The target was the tRNA threonylcarbamoyladenosine biosynthesis protein TsaE from Caulobacterales.

Target sequence: MRPPVSNPERPFRTLNSAEAMAALGASIAQGLRRGEAVCLWGPLGAGKSTLARGLVRALTTQGEEVPSTTFTLVQHYEGRIAVAHFDLYRLKRPEEAYELGLDEALDAGAAVIEWPERLEGALPADRLDVEIAIPDDGEGRLVRLTGHGGWVGRGL

Starting minibinder: SLSYIERARLLRSAFRRGALSPEEYVALIDELMEQADDEFMPADDPEMRRLVDEMYDEAERRYRARQ

Folding the sequences together gives this model.
């Protein structure tokens, strides 16, 4: 549910709507580089897919909606850089990530990854961890961004 | 109006009655999960999480049984 600890004292910021979550995704997309991953941590219904769609839409030059496909754990998009959207909720073993082409996706572009805890030791080193928590009153979301590798110092 | 867990239970009932293929079931579960994200669930719900896990597992078992 949570990323591996690197700095537990980082402040959370508050997002008040799904629109704000999508806008955060679009903002992250602006700095996204080939070889980098964005890992989305949080419980069911926290807004991970909303953020991921905002990120993907900000990168794609195609106006067509890409529909969900059954039994597929990854979708590929073209744009400013190639981006692969992984939803790992149903991943059975971490080694299956190699079979899904995670290494190839990062060689070709960037990745946004939902349910990254399923990767265990296979988490990409060059990643941004986006931790999303539901506040006690259930209103809005608490979000914390932690950069690793090339993400360090980007001012997100 | 129905809660997300009540909607999930209706999907499972339809699947168990044979009204949905495993592929249709998974697509509808995926859509429900996406809607839950868009509408911001009011709290972490471990029962909902457990139910969704079981629903995906059931779909996979039936899918594999046809192969």
């Amino acid at each position: 549910m949570r990323p591996p600890v690197s700095n537990p004292e980082r402040p959370f910021r508050t997002l008040n709507s799904a629109e704000a979550m999508a806008a955060l995704g679009a903002s992250i997309a602006q700095g996204l580089r080939r070889g980098e991953a964005v890992c989305l941590w949080g419980p069911l219904g926290a807004g991970k897919s909303t953020l991921a769609r905002g990120l993907v839409r900000a990168l794609t030059t195609q106006g067509e909606e890409v529909p969900s496909t059954t039994f597929t754990l990854v979708q590929h998009y073209e744009g400013r850089i190639a981006v692969a959207h992984f939803d790992l909720y149903r991943l059975k073993r971490p080694e299956e990530a190699y079979e899904l082409g995670l290494d190839e996706a990062l060689d070709a572009g960037a990745a946004v990854i939902e349910w990254p805890e399923r990767l265990e030791g296979a988490l990409p080193a060059d990643r941004l961890d986006v931790e999303i928590a539901i506040p006690d009153d259930g209103e809005g979301r608490l979000v914390r961004l932690t950069g690793h590798g090339g993400w360090v110092g980007r001012g997100l | 109006s129905l809660s997300y867990i009540e909607r999930a239970r209706l999907l499972r009932s339809a699947f168990r009655r044979g009204a949905l293929s495993p592929e249709e079931y998974v697509a509808l579960i995926d859509e429900l999960m996406e809607q839950a994200d868009d509408e911001f669930m009011p709290a972490d719900d471990p029962e909902m999480r457990r139910l969704v896990d079981e629903m995906y597992d059931e779909a996979e078992r039936r899918y594999r049984a046809r192969q």

All structures and binding changes described here are computational predictions, not experimental observations.

The first design combined the binder replacements D37P and D53E and gave a large predicted loss, with no reliable placement on the target. D37, in helix 2, had hydrogen-bonded to the backbone of target G45, A46, G47 and S49, while D53, in helix 3, had bonded to target Y89. Proline lacks a carboxylate to accept such bonds and can distort a helix, although D53E may also have contributed.

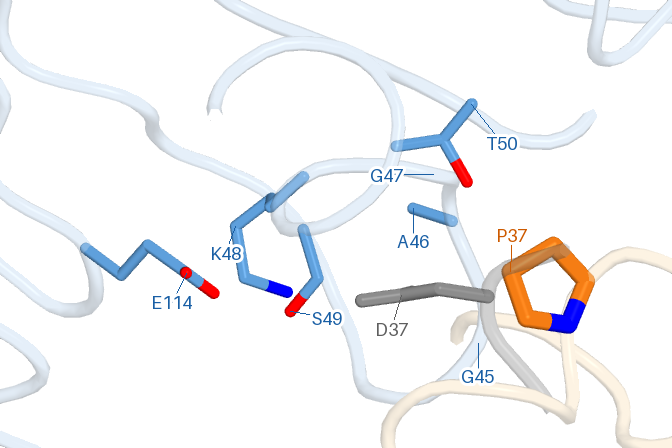
D37P overlaid on the earlier pose near target G45–T50, with the old side chain gray, the new one orange and target residues blue. Dashes in these pictures mark polar contacts in a single prediction; the description keeps to bonds found in a majority of the models.

D37S with Y56M was predicted to be very harmful, and the binding mode became uncertain. Serine is short and uncharged, probably a poor substitute for aspartate against the target's glycine-rich loop. Methionine also removed the helix 3 ring that had rested against target Y89 and R90.

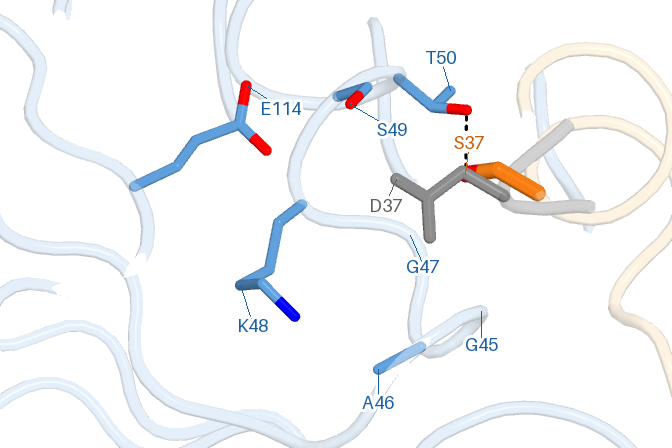
D37S beside target G45–T50 and E114.

A design carrying A36F, D37E and D57S produced a predicted loss. F36 made fuller contact with target L44 and G45 than alanine had. The longer E37 gained a salt bridge to target K48 but kept its backbone bonding only with G45, suggesting a poorer fit to the loop. S57 gave up a salt bridge to target K92, and binder M41 lost contact with target L44.

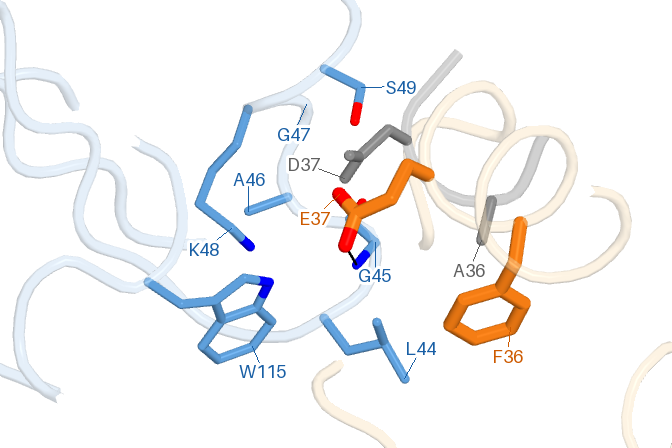
D37E and A36F with target L44–S49 and W115.

F40Y, A43L and D44A, all in the binder loop between helices 2 and 3, brought a large predicted loss and no dependable complex. F40 had nestled among target S17, A18, M21, G140 and R141, where an added hydroxyl may not fit. A43 had only grazed target I134, and D44 had lain against target P43. Their effects could not be separated.

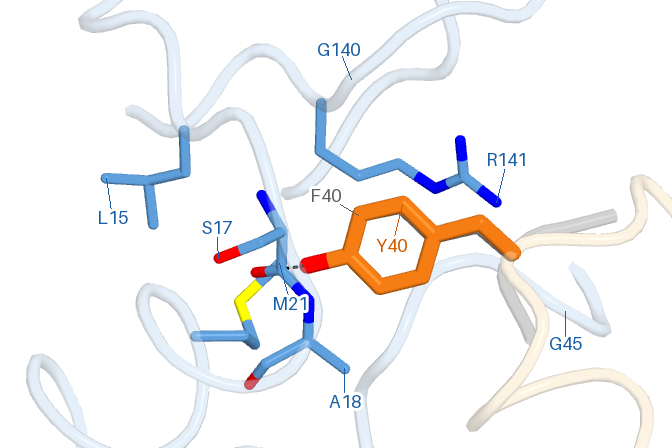
F40Y among target S17, A18, M21, G140 and R141.

Together, E23R, E34L and A43V were predicted to be harmful. In helix 2, R23 kept contact with target F71 but not T70, and L34 still touched target R53 but could not form a salt bridge. V43 reached target L44 and the binder loop gained hydrogen bonds. These gains apparently did not offset the losses, which included binder M33's contacts and a bond from D37 to target S49.

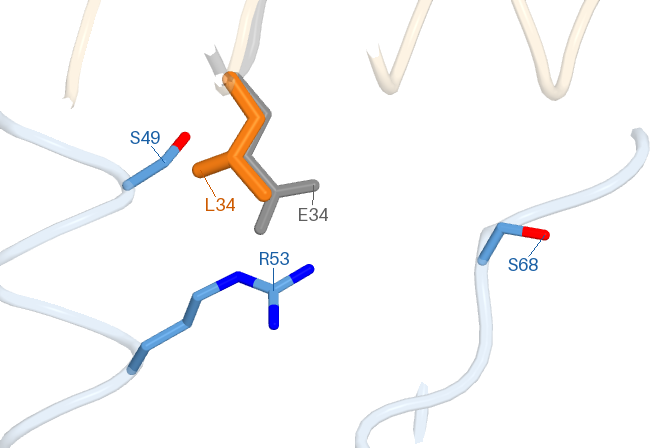
E34L near target S49, R53 and S68.

A large predicted loss followed V26M, D37Y and D38W, and no pose could be assigned with confidence. V26 had touched target F71, while D38 had hydrogen-bonded to target T50 and paired with R53. Exchanging neighboring aspartates for bulky rings probably both removed polar bonds and crowded the site.

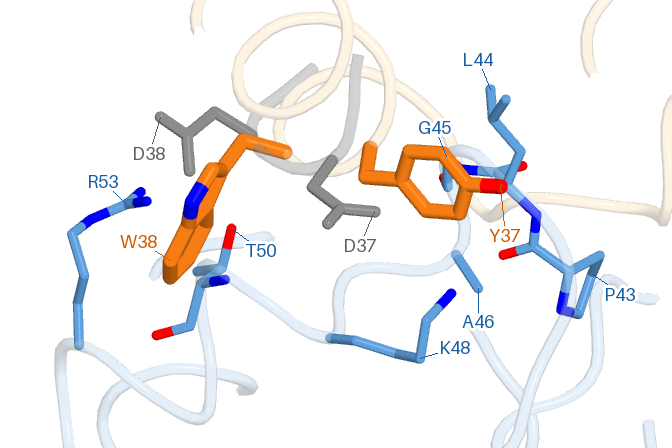
D37Y and D38W overlaid on the earlier pose near target G45, K48, T50 and R53.

E34R with Y56L resulted in a predicted loss. Arginine turned the salt bridge with target R53 into a meeting of positive charges, a plausible cause. L56 retained contact with target Y89 and R90, while binder E23 lost touch with target T70.

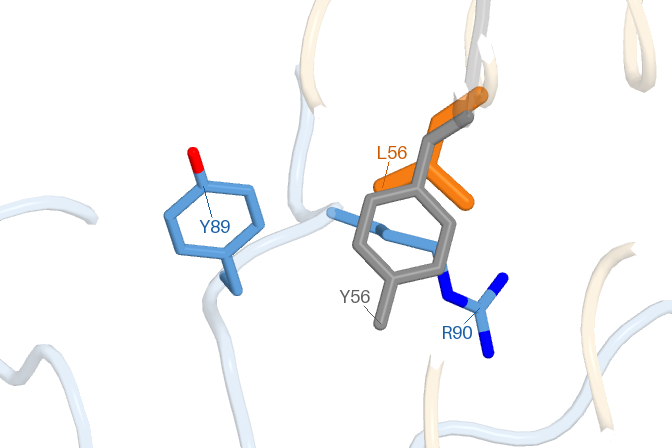
Y56L beside target Y89 and R90.

The pair D37H and D38R was predicted to be strongly harmful, leaving the binder without a trustworthy position. Both replacements removed negative charge, from the glycine-rich loop and from beside target R53 respectively, and arginine would be expected to repel the latter.

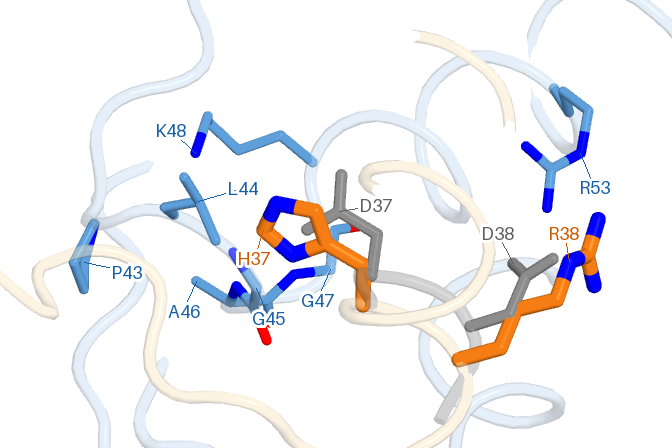
D37H and D38R overlaid on the earlier pose near target G45–K48 and R53.

M33K with V52F yielded a predicted gain and displaced the starting design as the running best. In helix 2, K33 kept methionine's contact with target L44 and traded that with Y89 for a salt bridge to target D87. Lysine suits such a spot because its nonpolar stem ends in a charge. In helix 3, F52 touched target L44 as well as Y89. Either replacement could have supplied the gain.

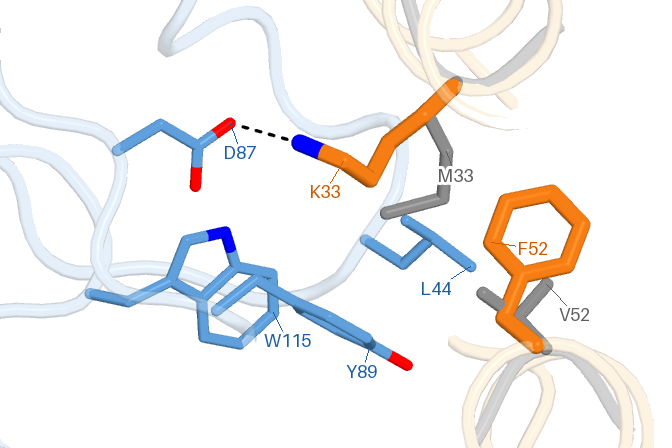
M33K and V52F with target L44, D87, Y89 and W115.

On this background, D37Y and Y63F caused a large predicted loss, with no credible docking arrangement. Y63, in helix 3, had lain against target F71, and phenylalanine preserved its ring. Losing the hydrogen bonds of D37 was therefore the likelier cause.

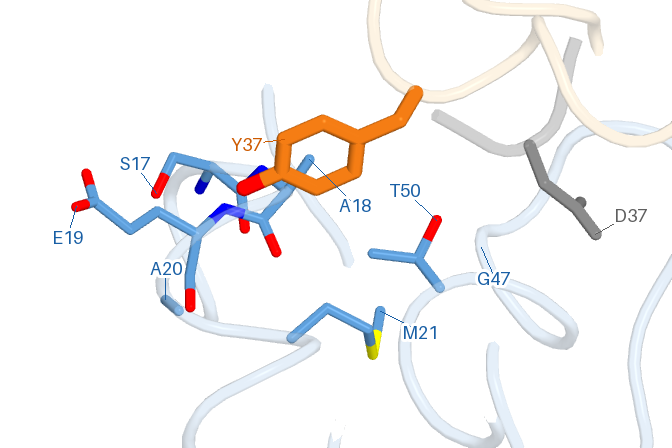
D37Y overlaid on the earlier pose near target A18, M21, G47 and T50.

P42Q and R49K were predicted to be very harmful, and the complex was poorly defined. R49, in helix 3, had hydrogen-bonded to target Y89 and lain against Y89 and W115. Lysine keeps the charge but lacks the flat guanidinium group that suits aromatic neighbors. P42 had only brushed target I134 and G138, but may have held the binder loop in shape.

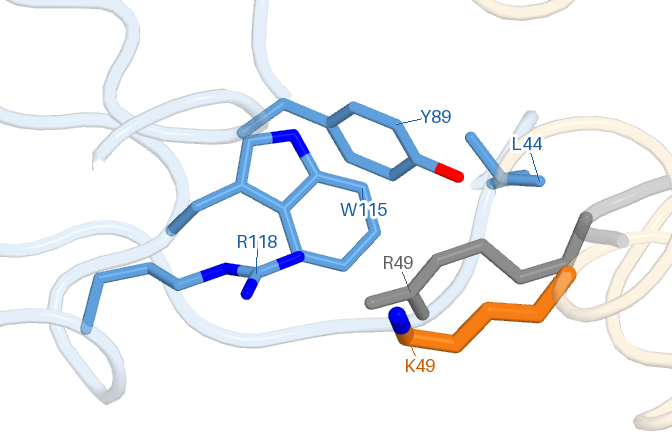
R49K near target Y89, W115 and R118.

The combination of V26A, L32F and D57A was predicted to be helpful and became the running best. A26 touched target F71 as valine had. Position 32 had no persistent target contact before or after, nor did position 57, whose salt bridge was already absent. The contacts did not explain the gain.

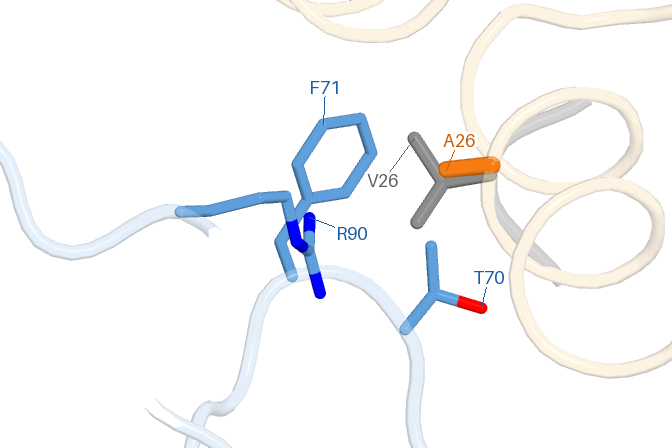
V26A near target T70, F71 and R90.

For F40W with D44N, the predicted loss was large and the placement unresolved. Tryptophan may have been too big for the site F40 occupied between target A18, M21 and R141, consistent with the tyrosine design. Both designs, however, also replaced D44 beside target P43, so that residue could equally have mattered.

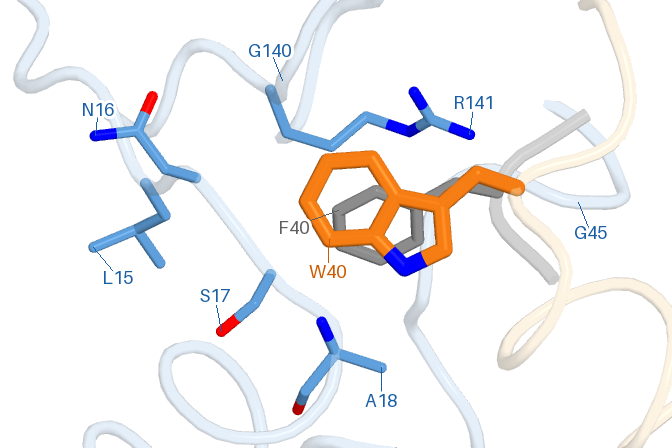
F40W among target S17, A18, G140 and R141.

E34T and D38N together gave a large predicted loss. T34 made only glancing contact with target S49 and R53, and N38 kept a hydrogen bond to target T50, but neither retained its salt bridge to R53. Binder A26 and D53 gained contacts with target T70 and Y89 respectively, which apparently could not replace that charge pairing.

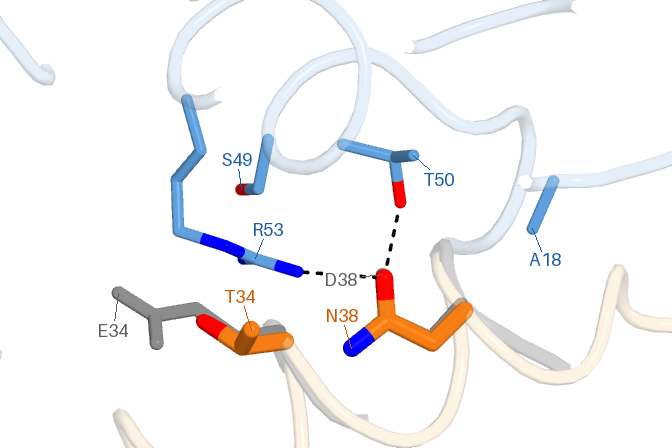
D38N and E34T with target S49, T50 and R53.

E34D with F52V produced a predicted gain and was carried forward as the running best. The shorter D34 preserved the salt bridge to target R53 and added a hydrogen bond to target S49, while binder D37 gained a backbone bond with target T50. Restoring V52 gave up contact with target L44 but kept Y89. The added polar bonds were a plausible source of the gain, and the ring at 52 appeared dispensable.

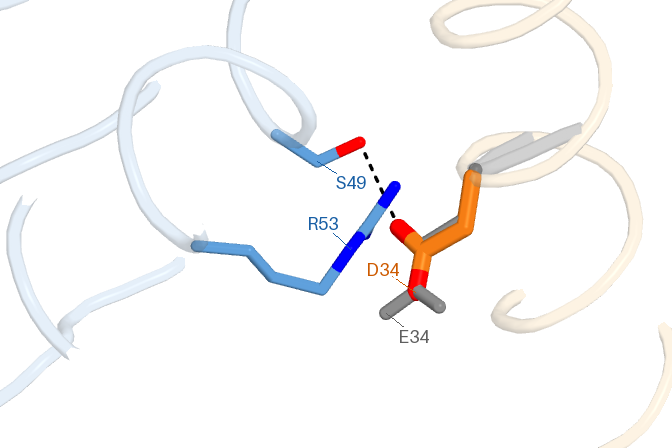
E34D beside target S49 and R53.

D37E with M48E was predicted to be severely harmful, and no convincing pose emerged. D37 had been bonded along the backbone from target G45 to S49, an arrangement that glutamate had reproduced poorly before. E48 also put a charge where methionine, in helix 3, had covered the nonpolar target L44.

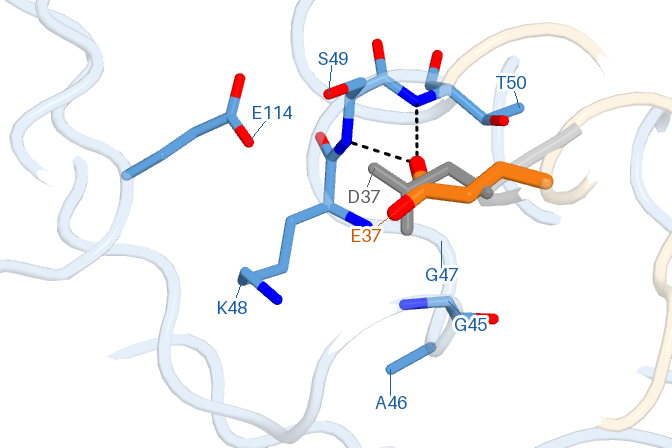
D37E beside target G45–T50 and E114.

The best design overall carried V26A, L32F, M33K, E34D and D57A. It showed a large predicted gain over the start, with a confidently modelled interface.

Final sequence: SLSYIERARLLRSAFRRGALSPEEYAALIDEFKDQADDEFMPADDPEMRRLVDEMYAEAERRYRARQ

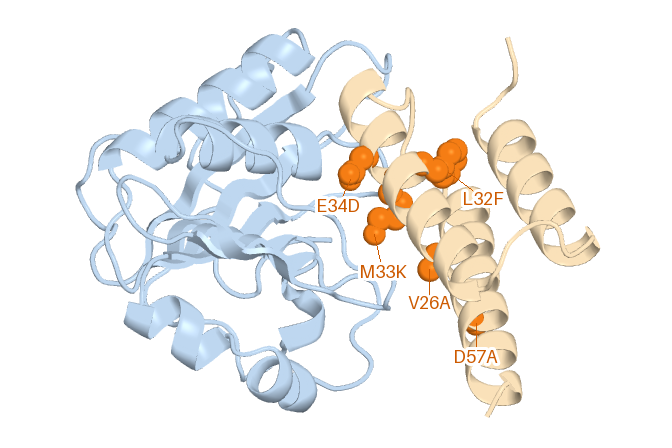
The final complex, with the target pale blue, the binder pale orange and side chains differing from the start as orange spheres.

The predictions favored an acidic stretch on helix 2. D37 fitted the backbone of target G45–S49, and every design that replaced it lost ground, although always with other replacements present. D38 and an acid at 34, aspartate in the best design, paired with target R53 and bonded to T50 and S49 respectively. Nearby, K33 offered a positive charge to target D87.

Around this polar center, the favored binder placed F40 against target A18, M21 and R141, and the nonpolar M41 and M48 against target L44. Helix 3 surrounded target Y89 with R49, V52, D53 and Y56, while Y63 met target F71. The predictions argued against changing D37, even to glutamate, and against neutral or positive residues at 34 and 38. More tentatively, they disfavored larger rings at 40, lysine at 49 and a charge at 48.